# Editing a minibinder against Oscillibacter ferredoxin

The target is a ferredoxin from Oscillibacter.

Target sequence: MRHTSLAAPFLWDGANFFQNRRNAMNATVNESCIGCGLCAGNCPEVFSMGDDGFAHGGEVPDGMLDAAQSARDECPVSAISIG

Starting minibinder: SSMREVVKELIEEFREAVKEGNPVEKIDEVVKKLLEVVKSERYKTILKIFGENLKEFLESGIVKPEQAHIRIVILFEEIAEEEEAAS

Backbone model:
């Protein structure tokens, strides 16, 4: 039994639909990270320093792939993967 | 002495500081000594940022002294390897 949506008189499923990117990229930081902070300083849109003293990555926004890849290549211990 | 010998000595100096309970002050000392011999401007920048962050992590308790030692070993040995390959 579900209270389906007579209260939703539009085709607004489209708003969720427009955010579907087939080629979304994600950045991950593995256990080799030494917490230097270089990636978070150079590409804060993608990388941040956690409460654990390590860098963490996230989804790469449109237009940020080149910057995220540069941060990956600049990591002194090659701890960053993008895919 | 060679870069590898310098790095080995600095890693041991830091390990001794961990045992003595005073690793925060030792970070500045070992980073400064390594900066005097590193040639790569990229690694000089990395060393400076790393040193400042590691001190903050130790002072705040986010990183424990033994973990700080492991991070120093990893970075300093990477620098020695890359500087040797580049020469």

All structures and outcomes here are a model's predictions, unverified by experiment.

## Phe57Ala and Ile74Tyr

The binder's Phe57 rests against the target's Gly35, Met49 and Gly53, and its Ile74 against the target's Ile34. What happens if the first shrinks and the second grows?

The variant scores far below the starting design, and the model cannot place it reliably. Alanine probably leaves the glycines uncovered, while tyrosine may crowd Ile34. Either could be responsible.

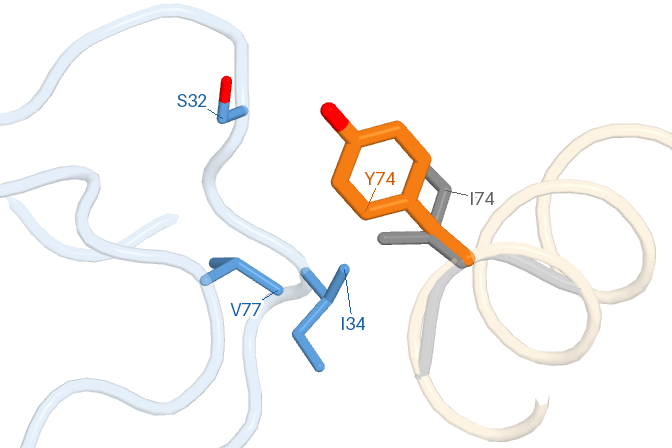
Ile74Tyr near target Ser32, Ile34 and Val77, overlaid on the earlier pose, with the old side chain gray, the new one orange and target residues blue. Each close-up shows one of several predicted models, with close polar atoms joined by dashes; the discussion ignores those that don't recur across predictions.

## Ile11Val, Ile49Thr and Phe57Gln

In the binder, Ile11 makes no lasting target contact, Ile49 grazes the target's Cys36 and Leu38, and Phe57 covers the glycine patch. Can smaller or more polar residues stand in?

The combination is predicted to bind worse, with no dependable pose. Glycine exposes backbone that a flat ring can lie against, so flexible glutamine may be a poor substitute, though the other edits could contribute.

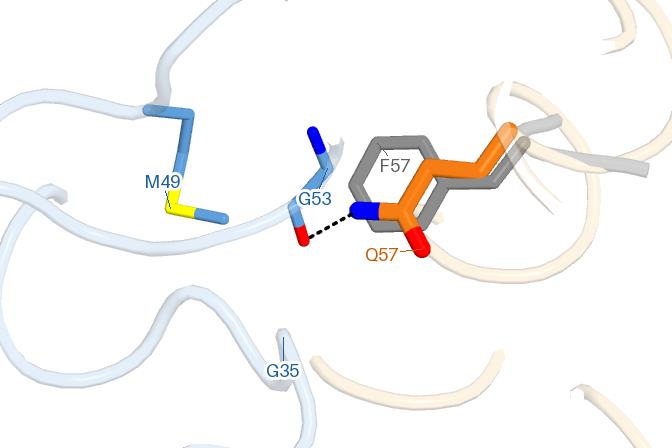
Phe57Gln beside target Gly35, Met49 and Gly53.

## Phe50Ile, Asn53Glu and Leu75Gln

The binder's Phe50 touches target Ile34 and Cys36, its Asn53 hydrogen-bonds to the Cys36 backbone, and its Leu75 meets Ile34 and Pro76. How does changing all three play out?

It is predicted to be severely damaging, and the placement becomes uncertain. Charged glutamate lacks asparagine's hydrogen-bond donor, and the other edits reduce hydrophobic cover around Ile34, so several causes are plausible.

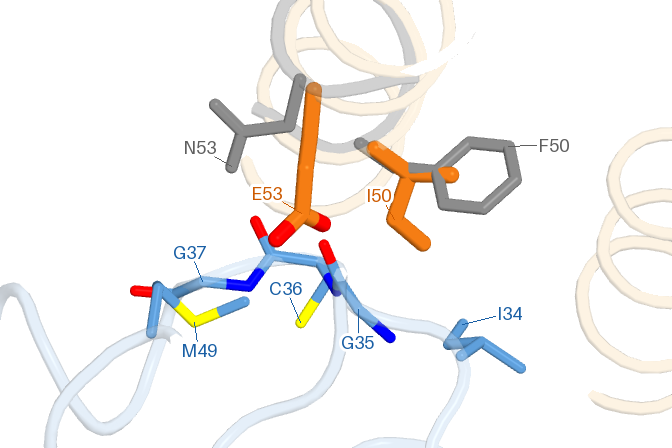
Asn53Glu and Phe50Ile overlaid on the earlier pose, near target Ile34 through Gly37 and Met49.

## Phe50Leu, Phe57Asn and Glu78Ile

The binder's Phe50 and Phe57 lie along the target loop containing Ile34, Gly35 and Cys36, while its Glu78 brushes target Pro76. Can the interface trade both rings for hydrophobic bulk at its edge?

By the model, this variant is much less likely to bind. No trustworthy pose emerges, suggesting that a peripheral isoleucine cannot replace the broad surfaces of the rings.

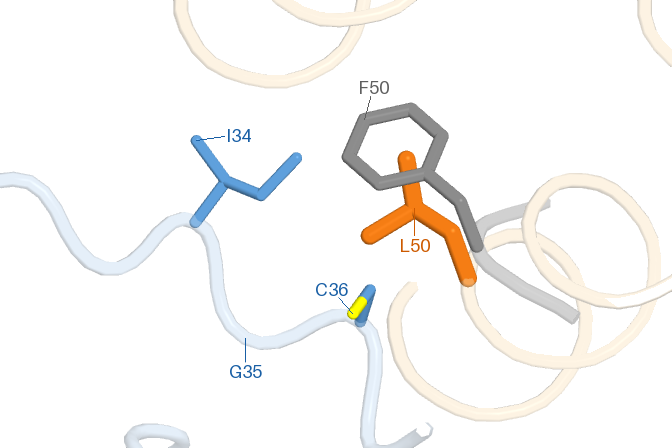
Phe50Leu beside target Ile34, Gly35 and Cys36.

## Asn53Leu, Phe57Ser and Ile62Tyr

The binder's Asn53 bonds to the target backbone, Phe57 covers the glycines, and Ile62 leans from a loop onto target Asp51 and Asp52. What if the ring sits at 62 instead of 57, with leucine at 53?

The variant falls far below the parent sequence, without a settled position on the target. Leucine's side chain cannot hydrogen-bond and serine covers little surface, but their effects cannot be separated from the tyrosine's.

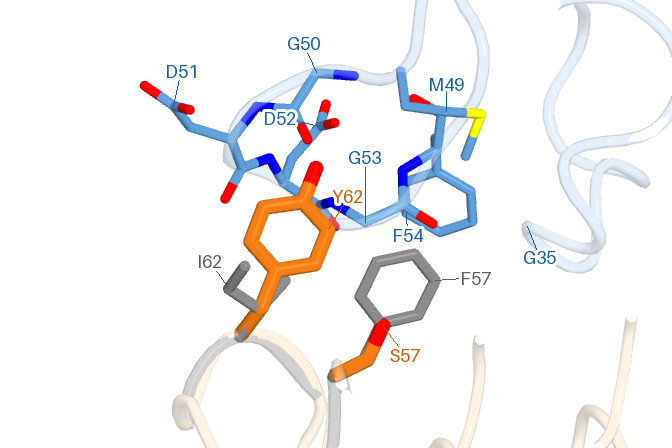
Ile62Tyr and Phe57Ser overlaid on the earlier pose, near target Gly35 and Met49 through Phe54.

## Ile62Trp and Arg71Ser

The binder's Ile62 adjoins the target's two aspartates. Its Arg71 hydrogen-bonds to the backbone of target Ile34 and Gly53 and lies against Ile34 and Phe54. How does a larger residue at 62 combine with a smaller one at 71?

Predicted binding is much worse, and the model finds no convincing arrangement. Serine is probably too short to bridge two stretches of backbone as arginine does, and tryptophan may also fit poorly.

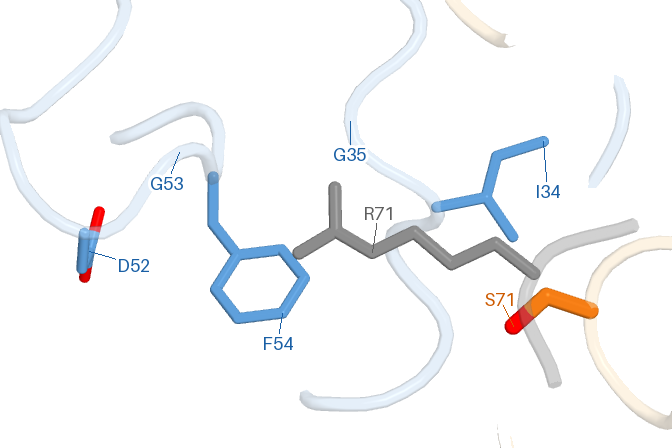
Arg71Ser near target Ile34, Gly35, Asp52, Gly53 and Phe54.

## Lys8Arg, Glu41Lys and Arg42Leu

The binder's Lys8 and Glu41 have no stable target contacts, while its Arg42 touches target Glu74 and hydrogen-bonds to that residue's backbone. What follows from changing these three?

The variant scores far above the starting design and becomes the parent sequence. Leu42 still lies against Glu74, without the hydrogen bond, and Arg8 and Lys41 make no steady contact. Leucine may fit this spot with less flexibility to lose, or Lys41 may suit the acidic surroundings, but no edit can be credited alone.

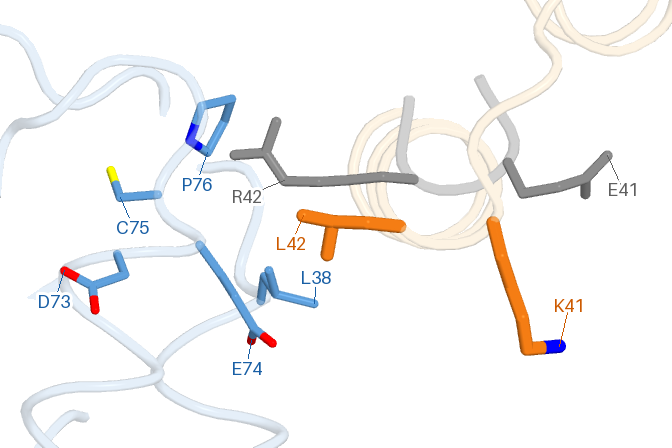
Arg42Leu and Glu41Lys near target Leu38 and Asp73 through Pro76.

## Phe50Tyr, Arg71Thr and Glu78Asn

The binder's Phe50 meets target Ile34 and Cys36, Arg71 bonds to the target backbone, and Glu78 skims Pro76. What does an added hydroxyl at 50 do alongside two shorter residues?

The edits are predicted to be very damaging, and the binder adopts a different pose. Tyr50 retains the phenylalanine's partners, while Asn78 loses Pro76. Thr71 touches target Ile34, Gly35, Gly53 and Phe54 without arginine's hydrogen bonds, whose loss may help explain the shift.

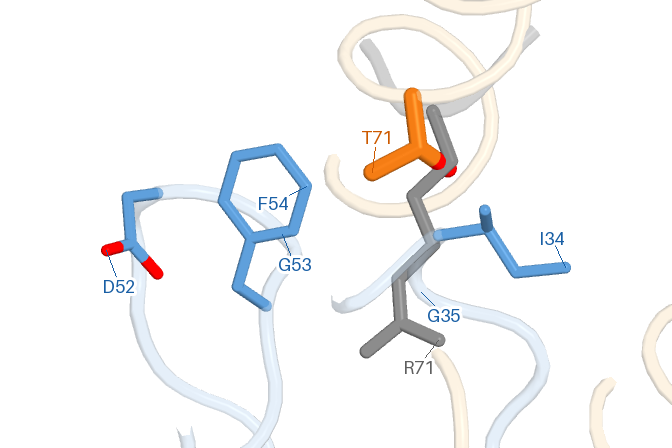
Arg71Thr near target Ile34, Gly35, Asp52, Gly53 and Phe54, with the old binder overlaid on the new pose.

## Ile74Thr

The binder's Ile74 sits against target Ile34. Does it matter if this residue becomes smaller and more polar?

The edit is predicted to be tolerated, with no clear gain, so the parent sequence keeps isoleucine. Threonine still touches Ile34, probably because it retains a branched shape and a methyl group.

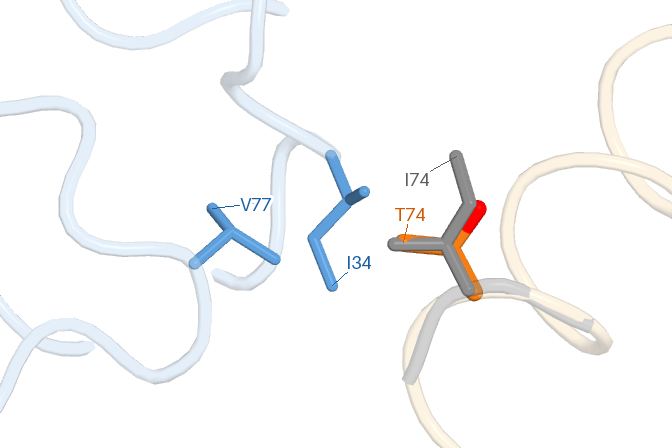
Ile74Thr beside target Ile34 and Val77.

## Phe50Asn

The binder's Phe50 contacts target Ile34 and Cys36. Can a small amide take its place?

The variant is predicted to bind much worse and has no reliable pose. This single edit shows that the position matters, probably because asparagine cannot supply the ring's nonpolar surface.

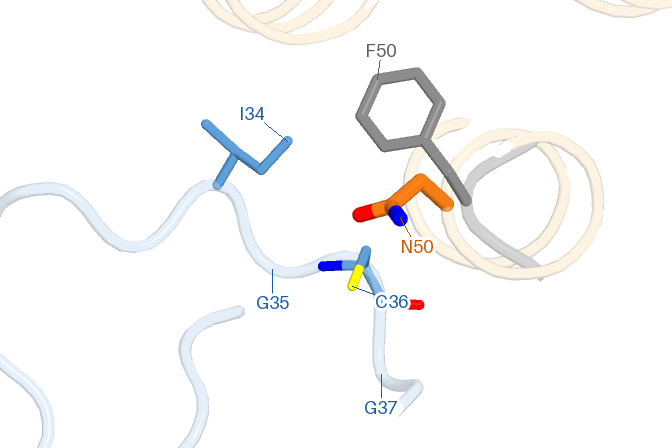
Phe50Asn overlaid on the earlier pose, near target Ile34 through Gly37.

## Phe50Trp

What about a larger ring where the binder's Phe50 meets target Ile34 and Cys36?

This variant scores far below the parent sequence, and its placement is uncertain. Being aromatic is evidently not enough. With smaller and larger replacements both disfavored, the space seems closely matched to phenylalanine.

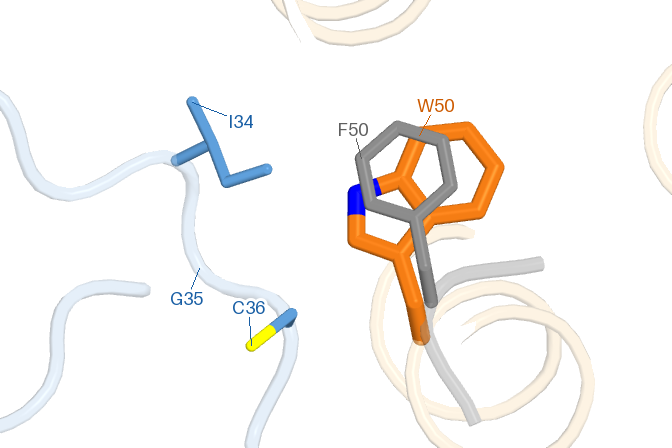
Phe50Trp beside target Ile34, Gly35 and Cys36.

## Gln67Glu

The binder's Gln67, in its fourth helix, has no persistent contact with the target. Does a negative charge here make a difference?

It is predicted to be advantageous, and Glu67 joins the parent sequence. Glutamate makes no steady target contact either, so the contacts do not explain the gain. An effect on the binder's own helix is possible.

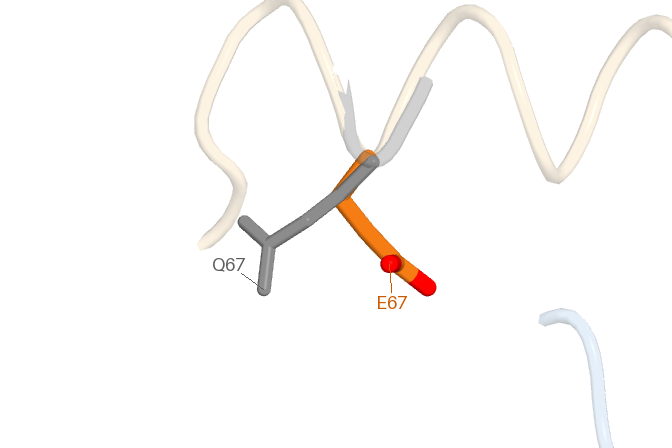
Gln67Glu, with no target residue near enough to draw.

## Leu54Ser

The binder's Leu54 lies in the third helix, beside Asn53, without regularly touching the target. What does serine do here?

By the model, the variant is far less likely to bind, and no clear pose remains. No direct contact accounts for this. Leucine may support the binder's core, holding the helix that presents Phe50, Asn53 and Phe57.

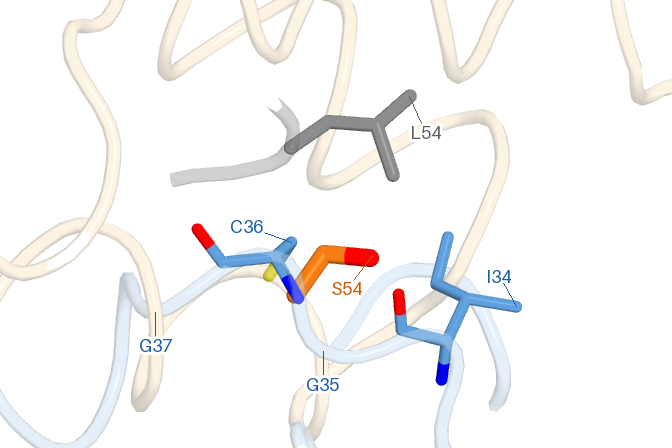
Leu54Ser overlaid on the earlier pose, near target Ile34 through Gly37.

## Leu42Val

The binder's Leu42 rests against target Glu74. Can a hydrophobic residue one carbon smaller do the same job?

The edit is predicted to be strongly damaging. Val42 loses steady contact with the target. Arginine and leucine both reach Glu74, so length probably matters, and valine is also less well suited to a helix.

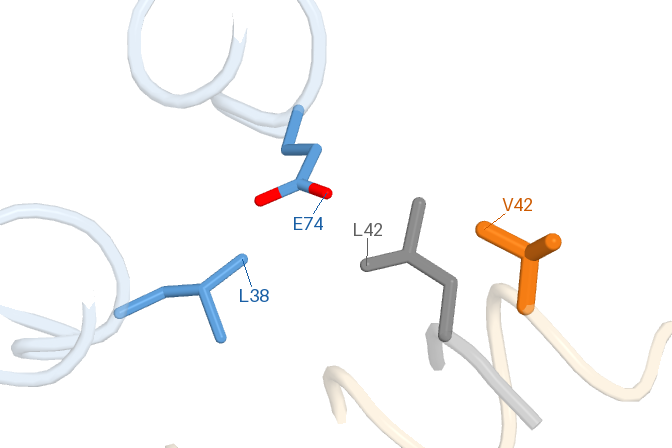
Leu42Val near target Leu38 and Glu74.

## Glu5Arg, Ile72Val and Glu78Val

The binder's Glu5 and Ile72 lack lasting target contacts, and its Glu78 only grazes target Pro76. How much do such positions count?

The variant scores far below the parent sequence and cannot be placed with confidence. The contacts offer little explanation. Two new valines might weaken the fourth helix, which carries Arg71 and Leu75.

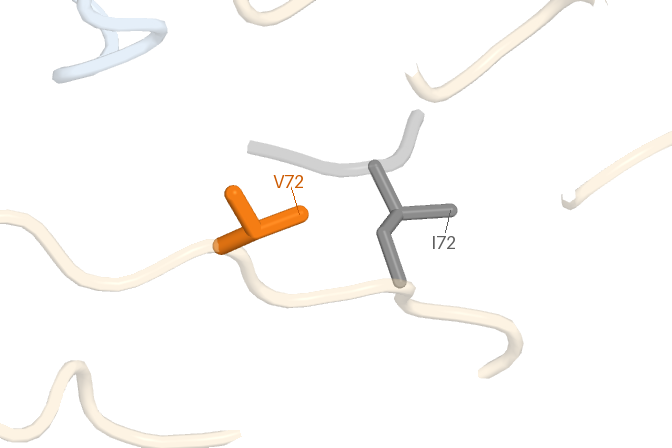
Ile72Val overlaid on the earlier pose, with no target residue near enough to draw.

## Glu16Arg, Glu36Lys and Ile62Val

The binder's Glu16 and Glu36 do not steadily engage the target, while its Ile62 touches target Asp51 and Asp52. What do two charge reversals and a shorter loop residue bring?

Predicted binding is about the same, and the edits are not kept. Arg16 and Lys36 stay out of contact, Val62 touches only Asp52, and Phe57 loses target Met49. These particular contacts seem to be dispensable.

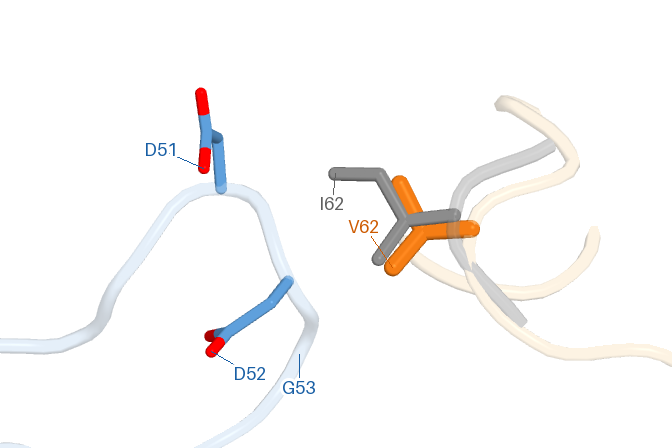
Ile62Val beside target Asp51, Asp52 and Gly53.

## Ile49Met and Ser60Lys

In the current parent sequence, Ile49 lies against target Gly37 and Leu38, and Ser60 has no regular target contact. How do longer side chains fare at both positions?

The variant is predicted to bind better, and both edits are carried forward. Met49 keeps the same partners, while Lys60 gains none. The binder's Asn53 adds a hydrogen bond to the target's Gly35 backbone, and Phe57 gains contact with Gly35 while losing the target's Met49. Flexible methionine may let the helix settle against the loop, though lysine could contribute.

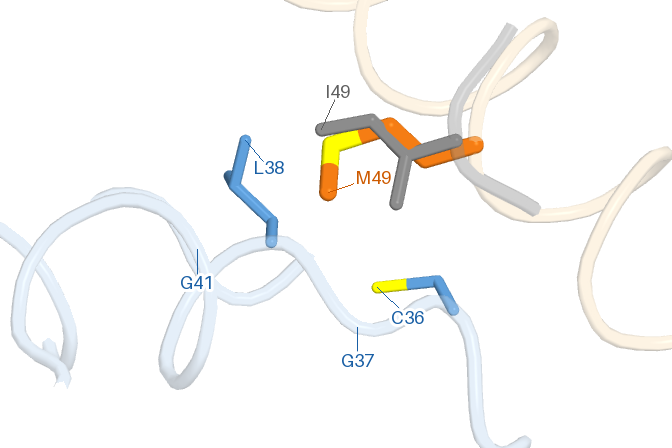
Ile49Met near target Cys36, Gly37, Leu38 and Gly41.

## Tyr43Ile

The binder's Tyr43 lightly brushes target Pro76. Does that ring matter?

The edit is predicted to be tolerated but brings no clear benefit, so tyrosine stays. Ile43 makes no steady target contact, suggesting that this glancing touch adds little.

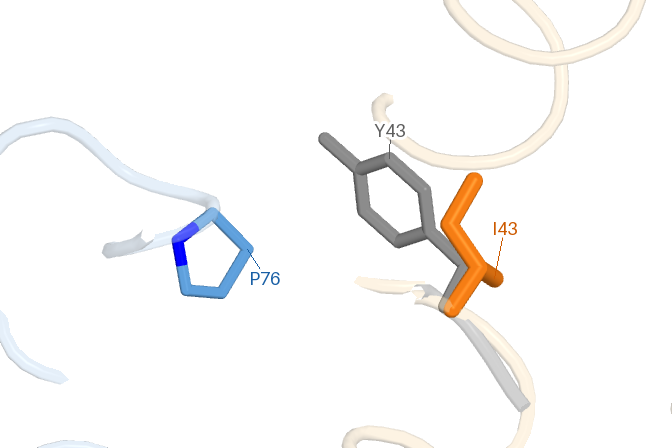
Tyr43Ile near target Pro76.

## Phe50Tyr, Phe57Ile and Glu78Gln

The binder's Phe50 meets target Ile34 and Cys36, Phe57 covers Gly35 and Gly53, and Glu78 skims Pro76. What comes of three chemically similar replacements?

The variant is predicted to bind far worse, without a dependable pose. Tyrosine's hydroxyl may crowd a snug site, and branched isoleucine may cover glycines less well than a flat ring, but neither is tested alone.

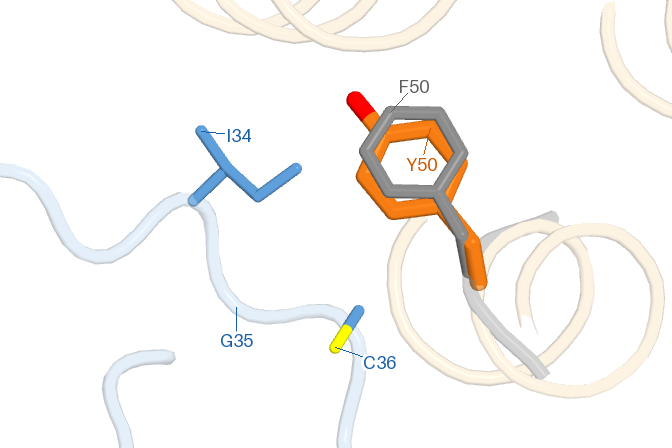
Phe50Tyr beside target Ile34, Gly35 and Cys36.

## The resulting design

The best design carries Lys8Arg, Glu41Lys, Arg42Leu, Ile49Met, Ser60Lys and Gln67Glu. It scores far above the start, and its interface is predicted with confidence.

Final sequence: SSMREVVRELIEEFREAVKEGNPVEKIDEVVKKLLEVVKSKLYKTILKMFGENLKEFLEKGIVKPEEAHIRIVILFEEIAEEEEAAS

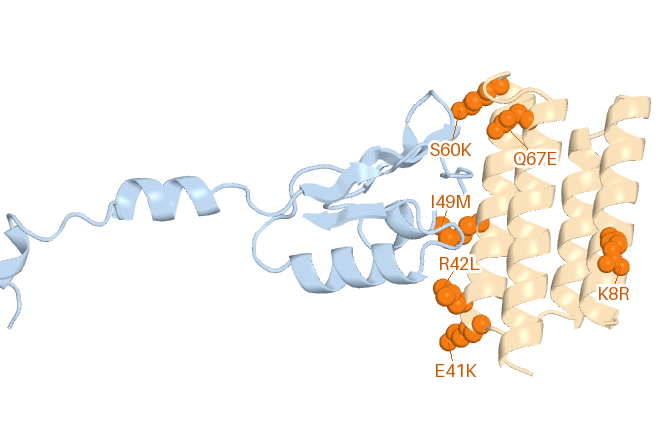
The final complex, with the target pale blue, the binder pale orange and side chains that differ from the start as orange spheres.

## What this target wants from a binder

The predictions favor close coverage of the target's Ile34 to Gly37 loop. The clearest preference is for phenylalanine at binder position 50, where both asparagine and tryptophan are strongly disfavored. They also favor the flat ring of Phe57 over the glycines, and the hydrogen-bond donors Asn53 and Arg71 against the target backbone, although these positions were only changed alongside others.

Around this center, the favored design places hydrophobic Ile46, Met49 and Leu75 against the target surface that includes Ile34, Leu38 and Pro76. Position 42 appears to need leucine's reach toward target Glu74. There is more freedom elsewhere, with isoleucine tolerated at 43, valine at 62 and threonine at 74.

Away from the contacts, the model favors glutamate at 67 and keeping leucine at 54. The changes it argues against are resizing Phe50, stripping away the ring at 57 or the backbone hydrogen bonds of 53 and 71, shortening Leu42 to valine, and putting serine at 54.